Mutating a minibinder against acyl-coenzyme A thioesterase THEM4

The target, THEM4 from the Terrabacteria group, possibly one domain of the protein: MRDASRCFVCGRDNPIGLKLRFAPEGEGVRAEFTPGDLHVGYEGLVHGGILAALIDDALANIWFTKGMEAVTAKIEVRFRKEVRPGQRLIVTAMPTGSKGGMATARAEVARADGVVVAEGTGLLAVKNDQSGG

The starting binder, 93 residues long: DFTEAEVDRAADAGPRAMMRMLRRLAAAAEATSDPRLRERYYNLILRAGPSYVMKGEPQFVSFDDGGLRYYNGFDSIEDADEFSRLMTFVIDQ

Modelled complex:
Amino acid sequence: MRDASRCFVCGRDNPIGLKLRFAPEGEGVRAEFTPGDLHVGYEGLVHGGILAALIDDALANIWFTKGMEAVTAKIEVRFRKEVRPGQRLIVTAMPTGSKGGMATARAEVARADGVVVAEGTGLLAVKNDQSGG
Amino acid sequence: DFTEAEVDRAADAGPRAMMRMLRRLAAAAEATSDPRLRERYYNLILRAGPSYVMKGEPQFVSFDDGGLRYYNGFDSIEDADEFSRLMTFVIDQ
């Protein structure tokens, strides 16, 4: 199992980490995050890189929360709406397909009012029980 | 005919060798009318997960209008897109 204790997104030991706590939800995962003033990029808006990191980590956590390894082959992130500090975000991800140790998944970041601000897809290699062994 | 050892050796030789092997497997899968042989070729294609992706080095990030793409272990964005399309197709079979 890879050590993620210093992960920027969910690591407990990263002093500048975002500290998201992904929990299982159905076949996928969910976490909440409220960005602060230190997460801004241009013109006081939350940096797109923060949103991309949330999506990347959410996709992997589908398997990490099950005690499995996942390595990203590809992610694709689309930015939809602006986010400002103080706006609570809901981060979700779920698997969309798997076969023979390869998997696809989707993730999204939405504001608490339900507006999707970013979405992503991933192709991942997954180790252990996902191969049907 | 193709073997798991050949796939593993191509993966160990690097991204160009891996992509050449996957193209040969994909062509063979398309050419056969035998569904059992086609499924065997699909399983060999999927073997790139444990034999290549799990061992891969980070490669590059690409940005476009309205988004970001991240690819791991490929020589070019074109090869990464080809890999992704092939794997997604095989997953859906």

The site centers on the target's beta strands, around residues 69 to 79, 97 to 104 and 123 to 127. Initially, the binder's second strand pairs with target Ala73 to Val77, while its third and fourth helices lie against Met102, Leu123 and Ala125. All structures here are computed, and every statement about binding is a prediction from the modeled interface, not a measurement.

Each variant is built on and compared with the reference, the best design so far. Mutated residues belong to the binder, and the residues they contact belong to the target.

What happens with phenylalanine 83 to isoleucine and valine 90 to leucine? Phe83 rests on Leu123, and Val90 grazes Lys99.

Result: The pair is predicted to be neutral. Ile83 has no stable partner, while Leu90 still only grazes Lys99. New contacts, such as binder Pro50 against target Gly101, may offset the lost packing.

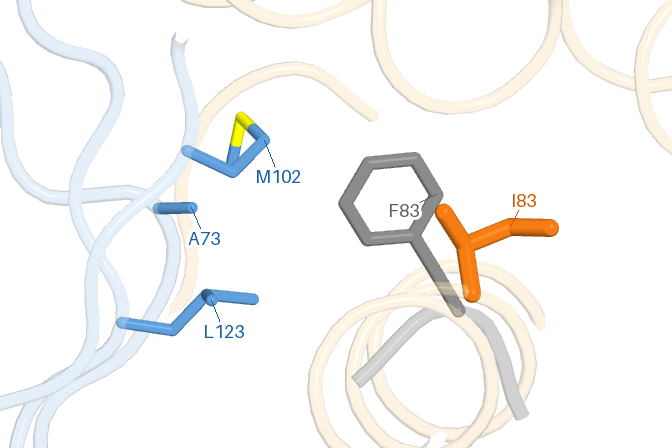
Phenylalanine 83 to isoleucine near target Ala73, Met102 and Leu123, with the old side chain gray, the new one orange and target residues blue. Here and below, any dashes link polar atoms that lie close in one sampled model; the text goes by what most predictions agree on, which may be fewer bonds.

What about methionine 54 to arginine, tyrosine 71 to alanine, asparagine 72 to alanine and isoleucine 91 to glutamate? Met54 touches Val71, Ala125 and Lys127 and hydrogen-bonds to Arg2's backbone. Tyr71 lies against Lys74, Asn72 bonds to Thr72 and Ala73, and Ile91 covers Gly97, Ser98, Met102 and Ala103.

Result: These mutations are expected to hurt badly, and no reliable placement emerges. Charging two nonpolar anchors is a plausible cause, though the individual effects cannot be separated.

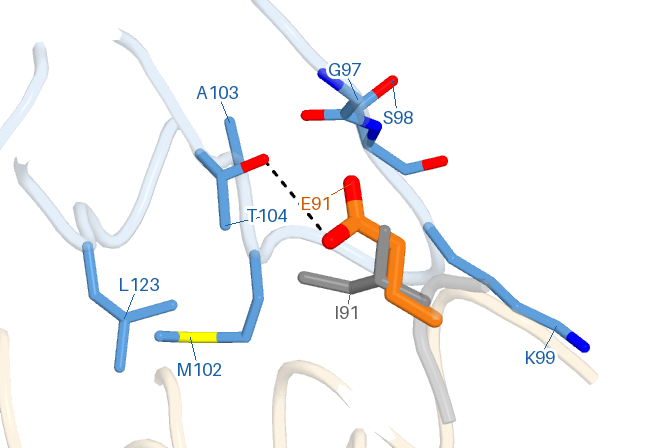
Isoleucine 91 to glutamate, with target Gly97, Ser98, Met102 and Ala103.

How do glycine 67 to valine and valine 90 to aspartate fare? Gly67, on the second strand, brushes Val77, Arg78 and Phe79, while Val90 brushes Lys99.

Result: The variant is predicted to be deleterious, and its position on the target is uncertain. Valine may restrict a backbone that needs glycine's freedom, or aspartate may weaken the fourth helix.

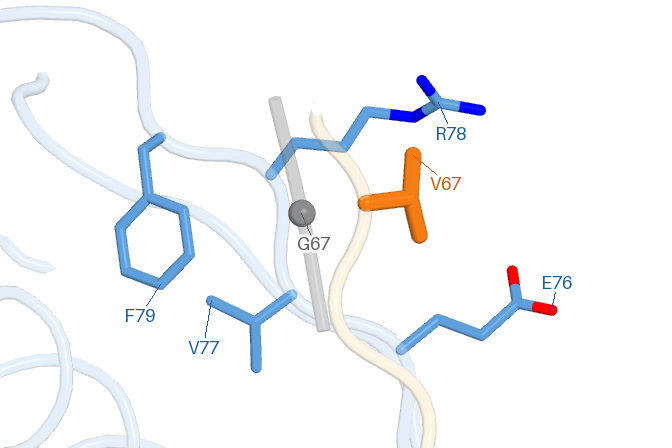
Glycine 67 to valine beside target Val77, Arg78 and Phe79.

What follows from asparagine 43 to arginine, glycine 66 to glutamate, leucine 68 to glutamate and isoleucine 91 to glutamate? Asn43 skims Lys99. Gly66 and Leu68 make backbone hydrogen bonds to Phe79 and Val77 respectively, Leu68 also leans on Val77, and Ile91 covers the patch around Ala103.

Result: The set is predicted to be strongly deleterious, with no dependable model of the complex. Two glutamates replace hydrophobic contact residues, which probably costs packing.

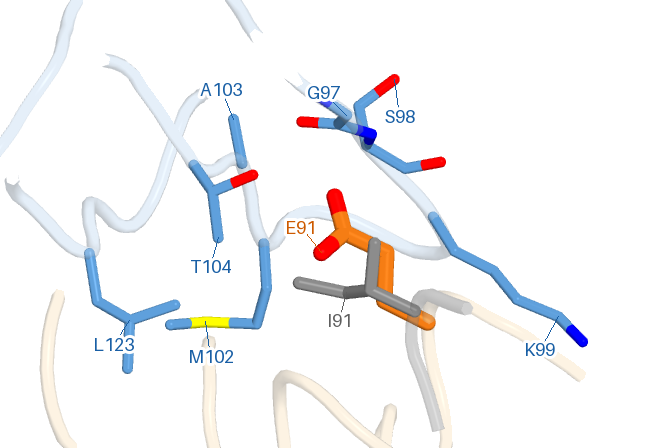
Isoleucine 91 to glutamate among target Gly97, Ser98, Met102 and Ala103.

What of leucine 46 to glutamate, glycine 49 to isoleucine, glycine 67 to glutamine and tyrosine 70 to lysine? Leu46 lies on Lys99 and Met102. Gly49 lightly touches Met102 and Ala125, and Gly67 skims Val77 to Phe79. Tyr70 contacts Thr72 and Ile75, bonding to the latter's backbone.

Result: Binding is expected to be hurt severely, and the binder cannot be placed with confidence. Added charge and bulk may disturb both the helix and strand contacts.

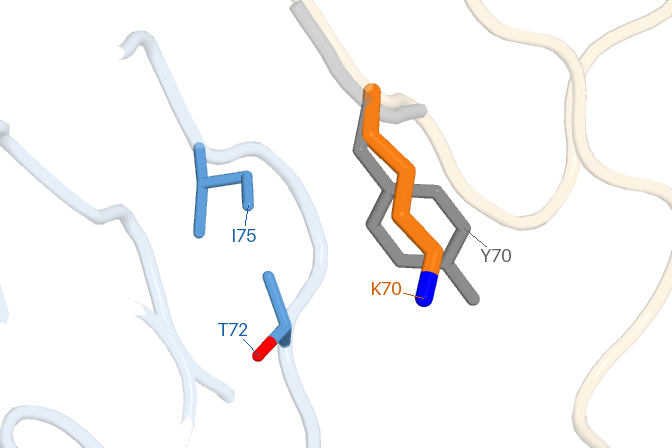
Tyrosine 70 to lysine, with target Thr72 and Ile75.

What comes of glutamate 39 to aspartate and asparagine 72 to serine? Glu39 forms a salt bridge with Lys99, and Asn72 hydrogen-bonds to the backbones of Thr72 and Ala73.

Result: The predicted effect is neutral. Neither shorter residue holds a steady contact, and binder Tyr70 leaves target Thr72. These interactions therefore seem to contribute little.

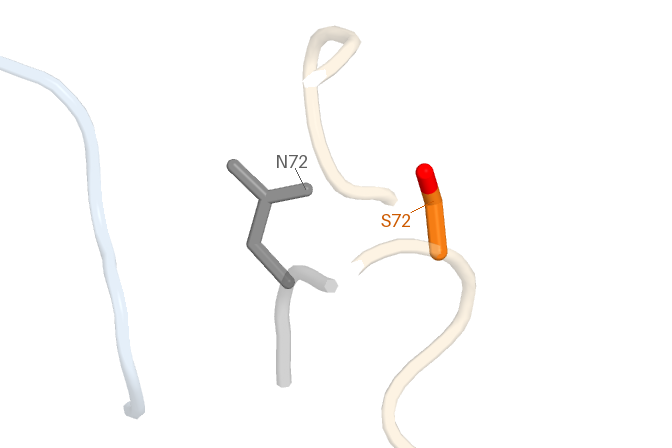
Asparagine 72 to serine, with the old binder overlaid on the new pose and no target residue near enough to draw.

How does the binder respond to glycine 49 to leucine and serine 84 to phenylalanine? Gly49 just reaches Met102 and Ala125, and Ser84 just reaches Lys74 and Leu123.

Result: This is expected to hurt. Leu49 meets Met102 and Phe84 meets Lys74 and Leu123, but binder Glu39 loses its salt bridge. One or both side chains may be too bulky for a close fit.

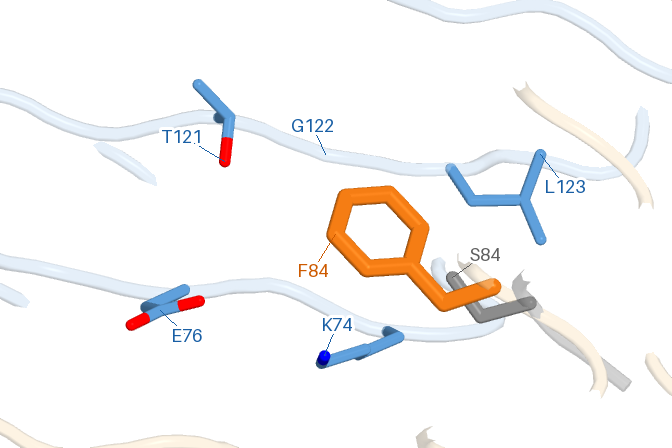
Serine 84 to phenylalanine near target Lys74, Glu76 and Leu123.

What does glycine 49 to alanine do alone? This third-helix glycine makes only glancing contact with Met102 and Ala125.

Result: It is predicted to be beneficial, and the variant becomes the reference. Ala49 sits against Met102, and binder Pro50 now reaches target Gly101 and Met102. A methyl group probably fills a small gap without crowding, and alanine also favors a helix more than glycine does.

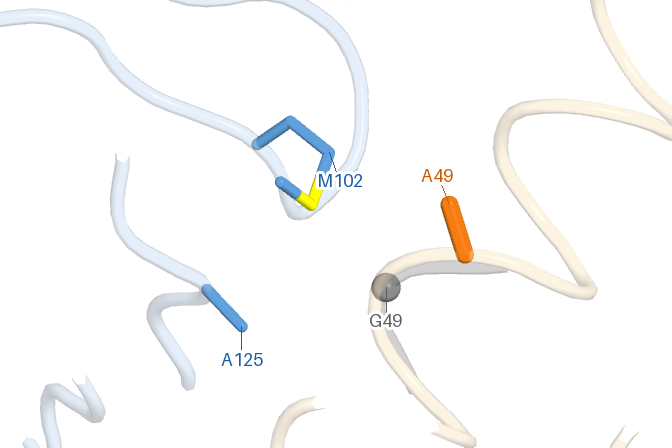
Glycine 49 to alanine, with target Met102 and Ala125.

What is the effect of tyrosine 52 to valine and phenylalanine 60 to tyrosine? These sit in the third helix and first strand, and neither consistently touches the target.

Result: The pair is expected to hurt. The replacements also lack target partners, and binder Leu68 loses its packing against target Val77. Direct contacts do not explain this, so the effect may act through the binder's fold.

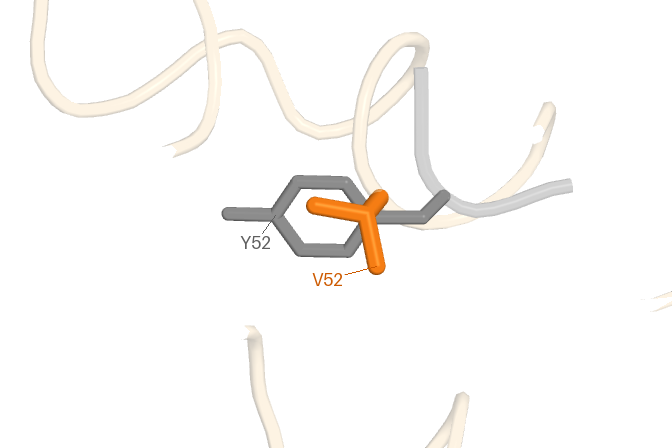
Tyrosine 52 to valine, with no target residue close enough to show.

What about proline 50 to glutamine, phenylalanine 60 to tyrosine, phenylalanine 63 to isoleucine and asparagine 72 to serine? Pro50 rests on Gly101 and Met102, both phenylalanines lack steady partners, and Asn72 bonds to Thr72 and Ala73.

Result: Together they are expected to help, and all four enter the reference. Gln50 keeps the Gly101 contact and adds a hydrogen bond to Val126's backbone. Ser72 retains the Ala73 pairing, while Tyr60 and Ile63 have no stable partners. The new bond is a plausible contributor, but no variant isolates it.

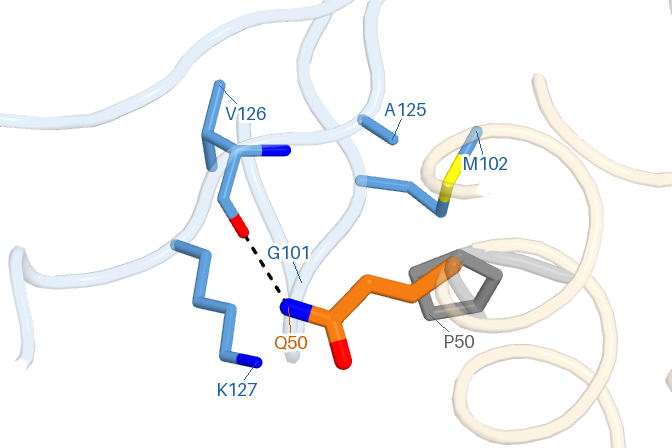
Proline 50 to glutamine, with target Gly101, Met102 and Val126.

What happens with arginine 69 to asparagine, serine 72 to arginine, valine 90 to lysine and glutamine 93 to isoleucine? Arg69 lies against Glu76, close to the like charge of Lys74. Ser72 pairs with Ala73, and Val90 and Gln93 graze Lys99.

Result: The combination is predicted to be highly deleterious. Ile93 gains Ser98, Met102, Ala103 and Thr104, but the other three have no lasting contacts, and binder Met54 leaves target Val126. Extra packing at the tail apparently cannot make up for a loosened strand.

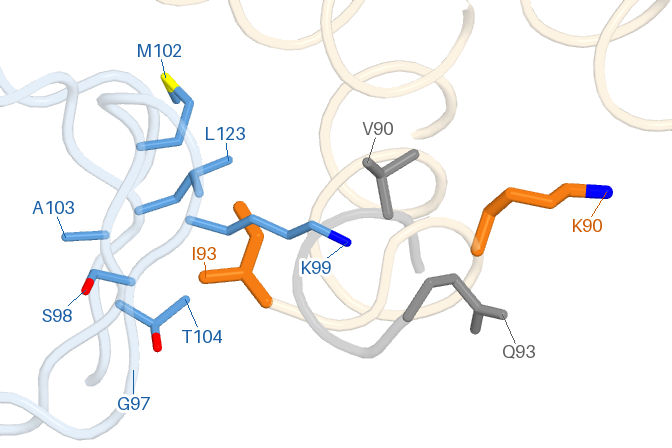
Glutamine 93 to isoleucine and valine 90 to lysine near target Ser98, Lys99, Met102 and Thr104, with the old binder overlaid on the new pose.

How does glutamine 59 to arginine fare? This first-strand residue brushes Thr72.

Result: It is expected to make little difference. Arg59 only skims Val71 and Thr72, suggesting a peripheral position with room for a long polar side chain.

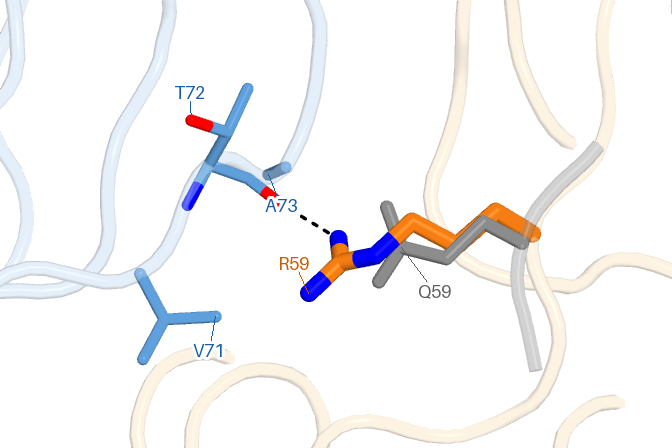
Glutamine 59 to arginine beside target Val71, Thr72 and Ala73.

And leucine 46 to isoleucine? Leu46, in the third helix, lies on Lys99 and Met102.

Result: The swap is predicted to be neutral, so Leu46 stays. Ile46 keeps both partners and adds Gly100, while binder Val90 settles against target Lys99. Either branched hydrocarbon seems able to cover this surface.

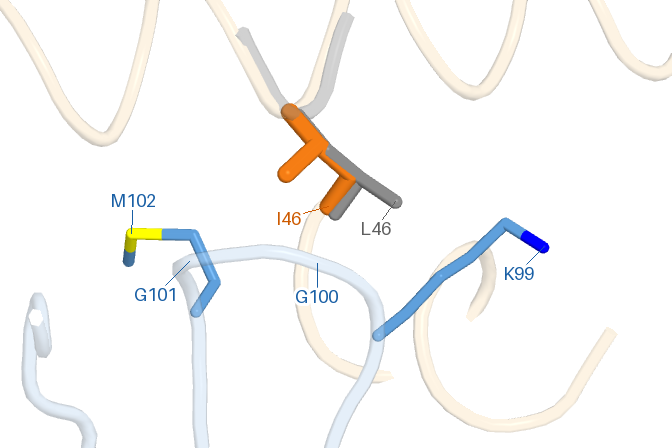
Leucine 46 to isoleucine, with target Lys99, Gly100 and Met102.

What follows from alanine 49 to leucine, valine 53 to threonine, leucine 68 to glutamine and tyrosine 70 to phenylalanine? Ala49 touches Met102, and Val53 touches Val71, Ala73 and Ala125. Leu68 and Tyr70 pair with Val77 and Ile75 respectively, and Tyr70 also meets Thr72.

Result: These are expected to hurt greatly. Leu49 and Thr53 keep their partners, but Gln68 and Phe70 lose theirs. Lost strand pairing, crowding at 49 and a hydroxyl in a nonpolar patch could each contribute.

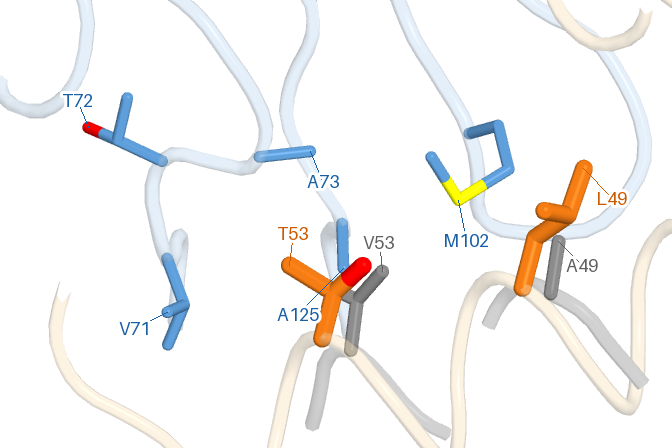
Valine 53 to threonine and alanine 49 to leucine, with target Val71, Ala73, Met102 and Ala125.

What of asparagine 43 to glutamine and isoleucine 91 to glutamate? Asn43 grazes Lys99, while Ile91 covers Gly97, Ser98, Met102 and Ala103.

Result: The variant is predicted to be deleterious. Gln43 stays marginal, and Glu91 hydrogen-bonds to Thr104 but gives up Met102 and Ala103. That bond probably fails to repay the lost hydrophobic packing, consistent with both earlier variants carrying Glu91.

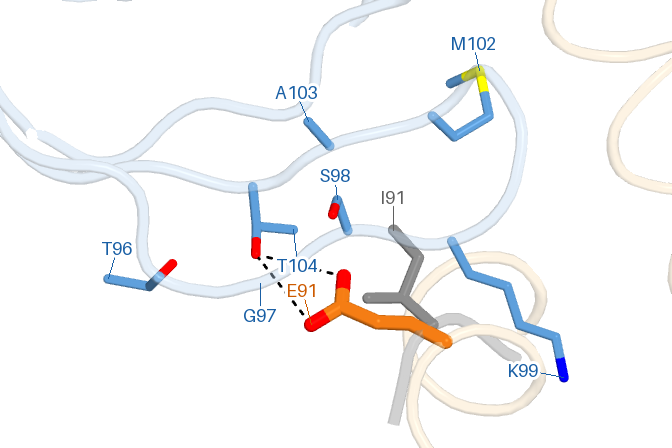
Isoleucine 91 to glutamate near target Gly97, Ser98, Met102 and Thr104.

What comes of proline 58 to phenylalanine and leucine 68 to phenylalanine? Pro58, in a loop, has no steady partner, and Leu68 makes a backbone hydrogen bond to Val77.

Result: The pair is expected to help and joins the reference. Phe58 rests on Ala73, while Phe68 has no stable target contact. Binder Tyr60 now bonds to the backbones of target Ala73 and Ile75 and leans on Lys74, as binder Arg69 and Tyr70 release target Glu76 and Ile75. The first strand thus takes over the pairing from the second, perhaps fitting better, though neither mutation can be credited alone.

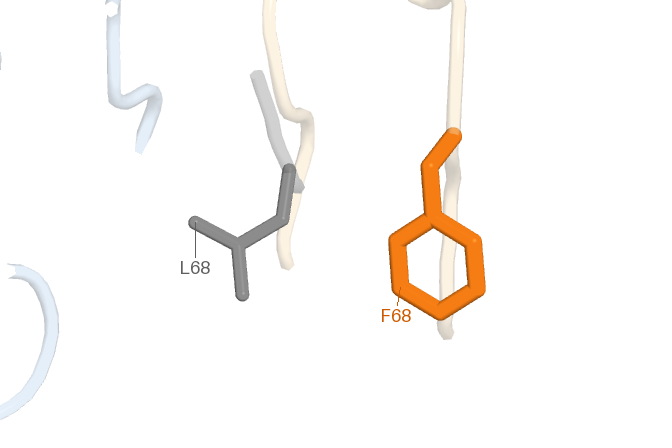
Leucine 68 to phenylalanine, with the old binder overlaid on the new pose and no target residue within drawing range.

What about glutamine 59 to arginine with serine 84 to aspartate? Gln59 now grazes Ala73, and Ser84, in the fourth helix, grazes Lys74 and Leu123.

Result: This is predicted to be strongly deleterious. Arg59 has no steady partner. Asp84 forms a salt bridge with Lys74, but binder Phe58, Ser62 and Ile63 lose contacts with target Ala73, Val77 and Phe79 respectively. The strand pairing appears strained.

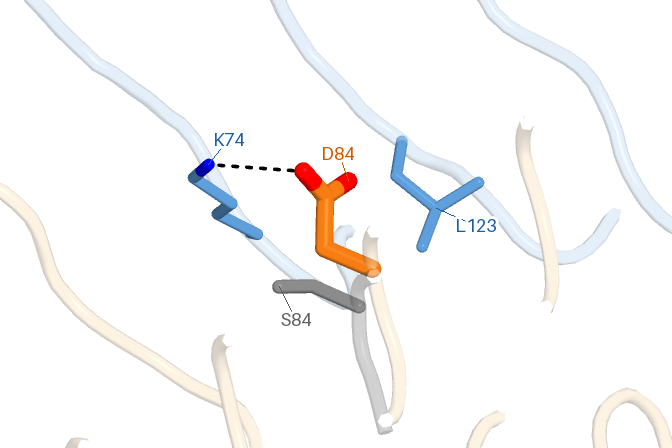
Serine 84 to aspartate, with target Lys74 and Leu123.

What does serine 84 to aspartate do by itself? Ser84 again starts in slight contact with Lys74 and Leu123.

Result: It is expected to hurt badly, so it could account for the previous loss. The salt bridge to Lys74 forms again, while binder Asp64 loses its hydrogen bond to target Phe79. Stripping water from a carboxylate beside Leu123 may cost more than the bridge returns.

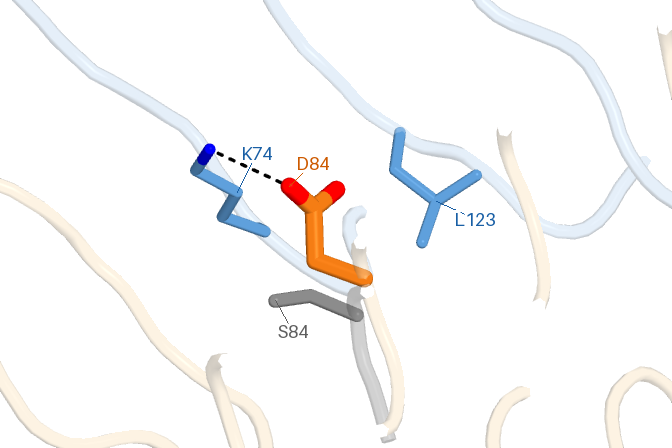
Serine 84 to aspartate as a single mutation, beside target Lys74 and Leu123.

What happens with alanine 49 to glycine, phenylalanine 58 to proline, tyrosine 60 to phenylalanine and isoleucine 63 to phenylalanine? Ala49 touches Met102, Phe58 touches Ala73, Tyr60 pairs with Ala73 and Ile75, and Ile63 rests on Val77 and Phe79.

Result: Restoring these starting residues is predicted to be deleterious. The binder shifts, Gly49 only brushes Met102, and the other three lose their partners. Binder Val61 and Ser62 also shed contacts, suggesting that the restored residues, as a group, support first-strand pairing poorly.

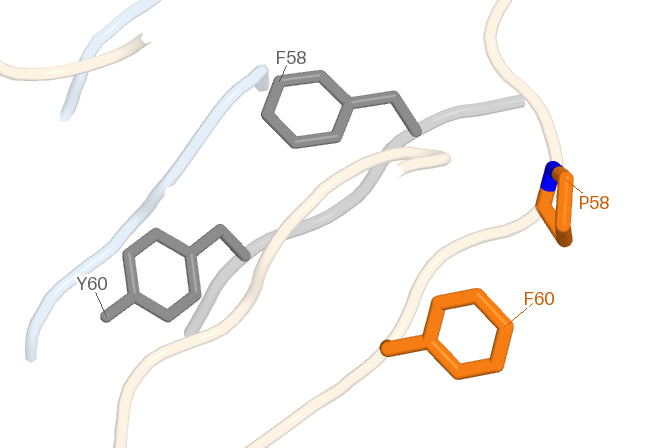
Tyrosine 60 to phenylalanine and phenylalanine 58 to proline, with the old binder overlaid on the new pose and no target residue close enough to draw.

The best design overall carries Ala49, Gln50, Phe58, Tyr60, Ile63, Phe68 and Ser72. It has a confidently modeled interface and is predicted to bind far better than the start.

Its sequence: DFTEAEVDRAADAGPRAMMRMLRRLAAAAEATSDPRLRERYYNLILRAAQSYVMKGEFQYVSIDDGGFRYYSGFDSIEDADEFSRLMTFVIDQ

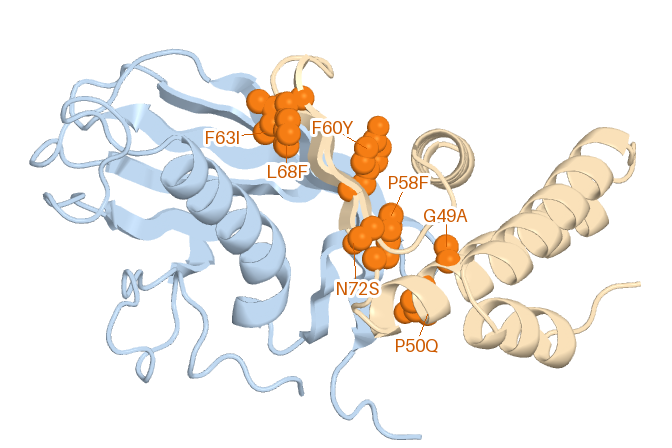
The final complex, with the target pale blue, the binder pale orange and side chains that differ from the start as orange spheres.

What does this target want from a binder? The predictions favor a strand that pairs with its backbone from Ala73 to Phe79, here through binder Tyr60, Ser62 and Asp64. Hydrophobic side chains at binder positions 58, 61 and 63 cover target Ala73, Ile75, Val77 and Phe79.

On the helices, they favor nonpolar residues at binder positions 46, 53, 54, 87 and 91, over target Val71, Met102, Ala103, Leu123 and Ala125. Position 49 appears best with a small alanine, and glutamine at 50 can reach the backbone of target Val126.

They disfavor aspartate at 84, where serine does much better. With less certainty, since these came in combinations, they also disfavor bulk at 49 or 84 and charge at hydrophobic anchors such as 91. A new salt bridge or extra contact is not expected to be enough if it disturbs the strand pairing or nonpolar packing.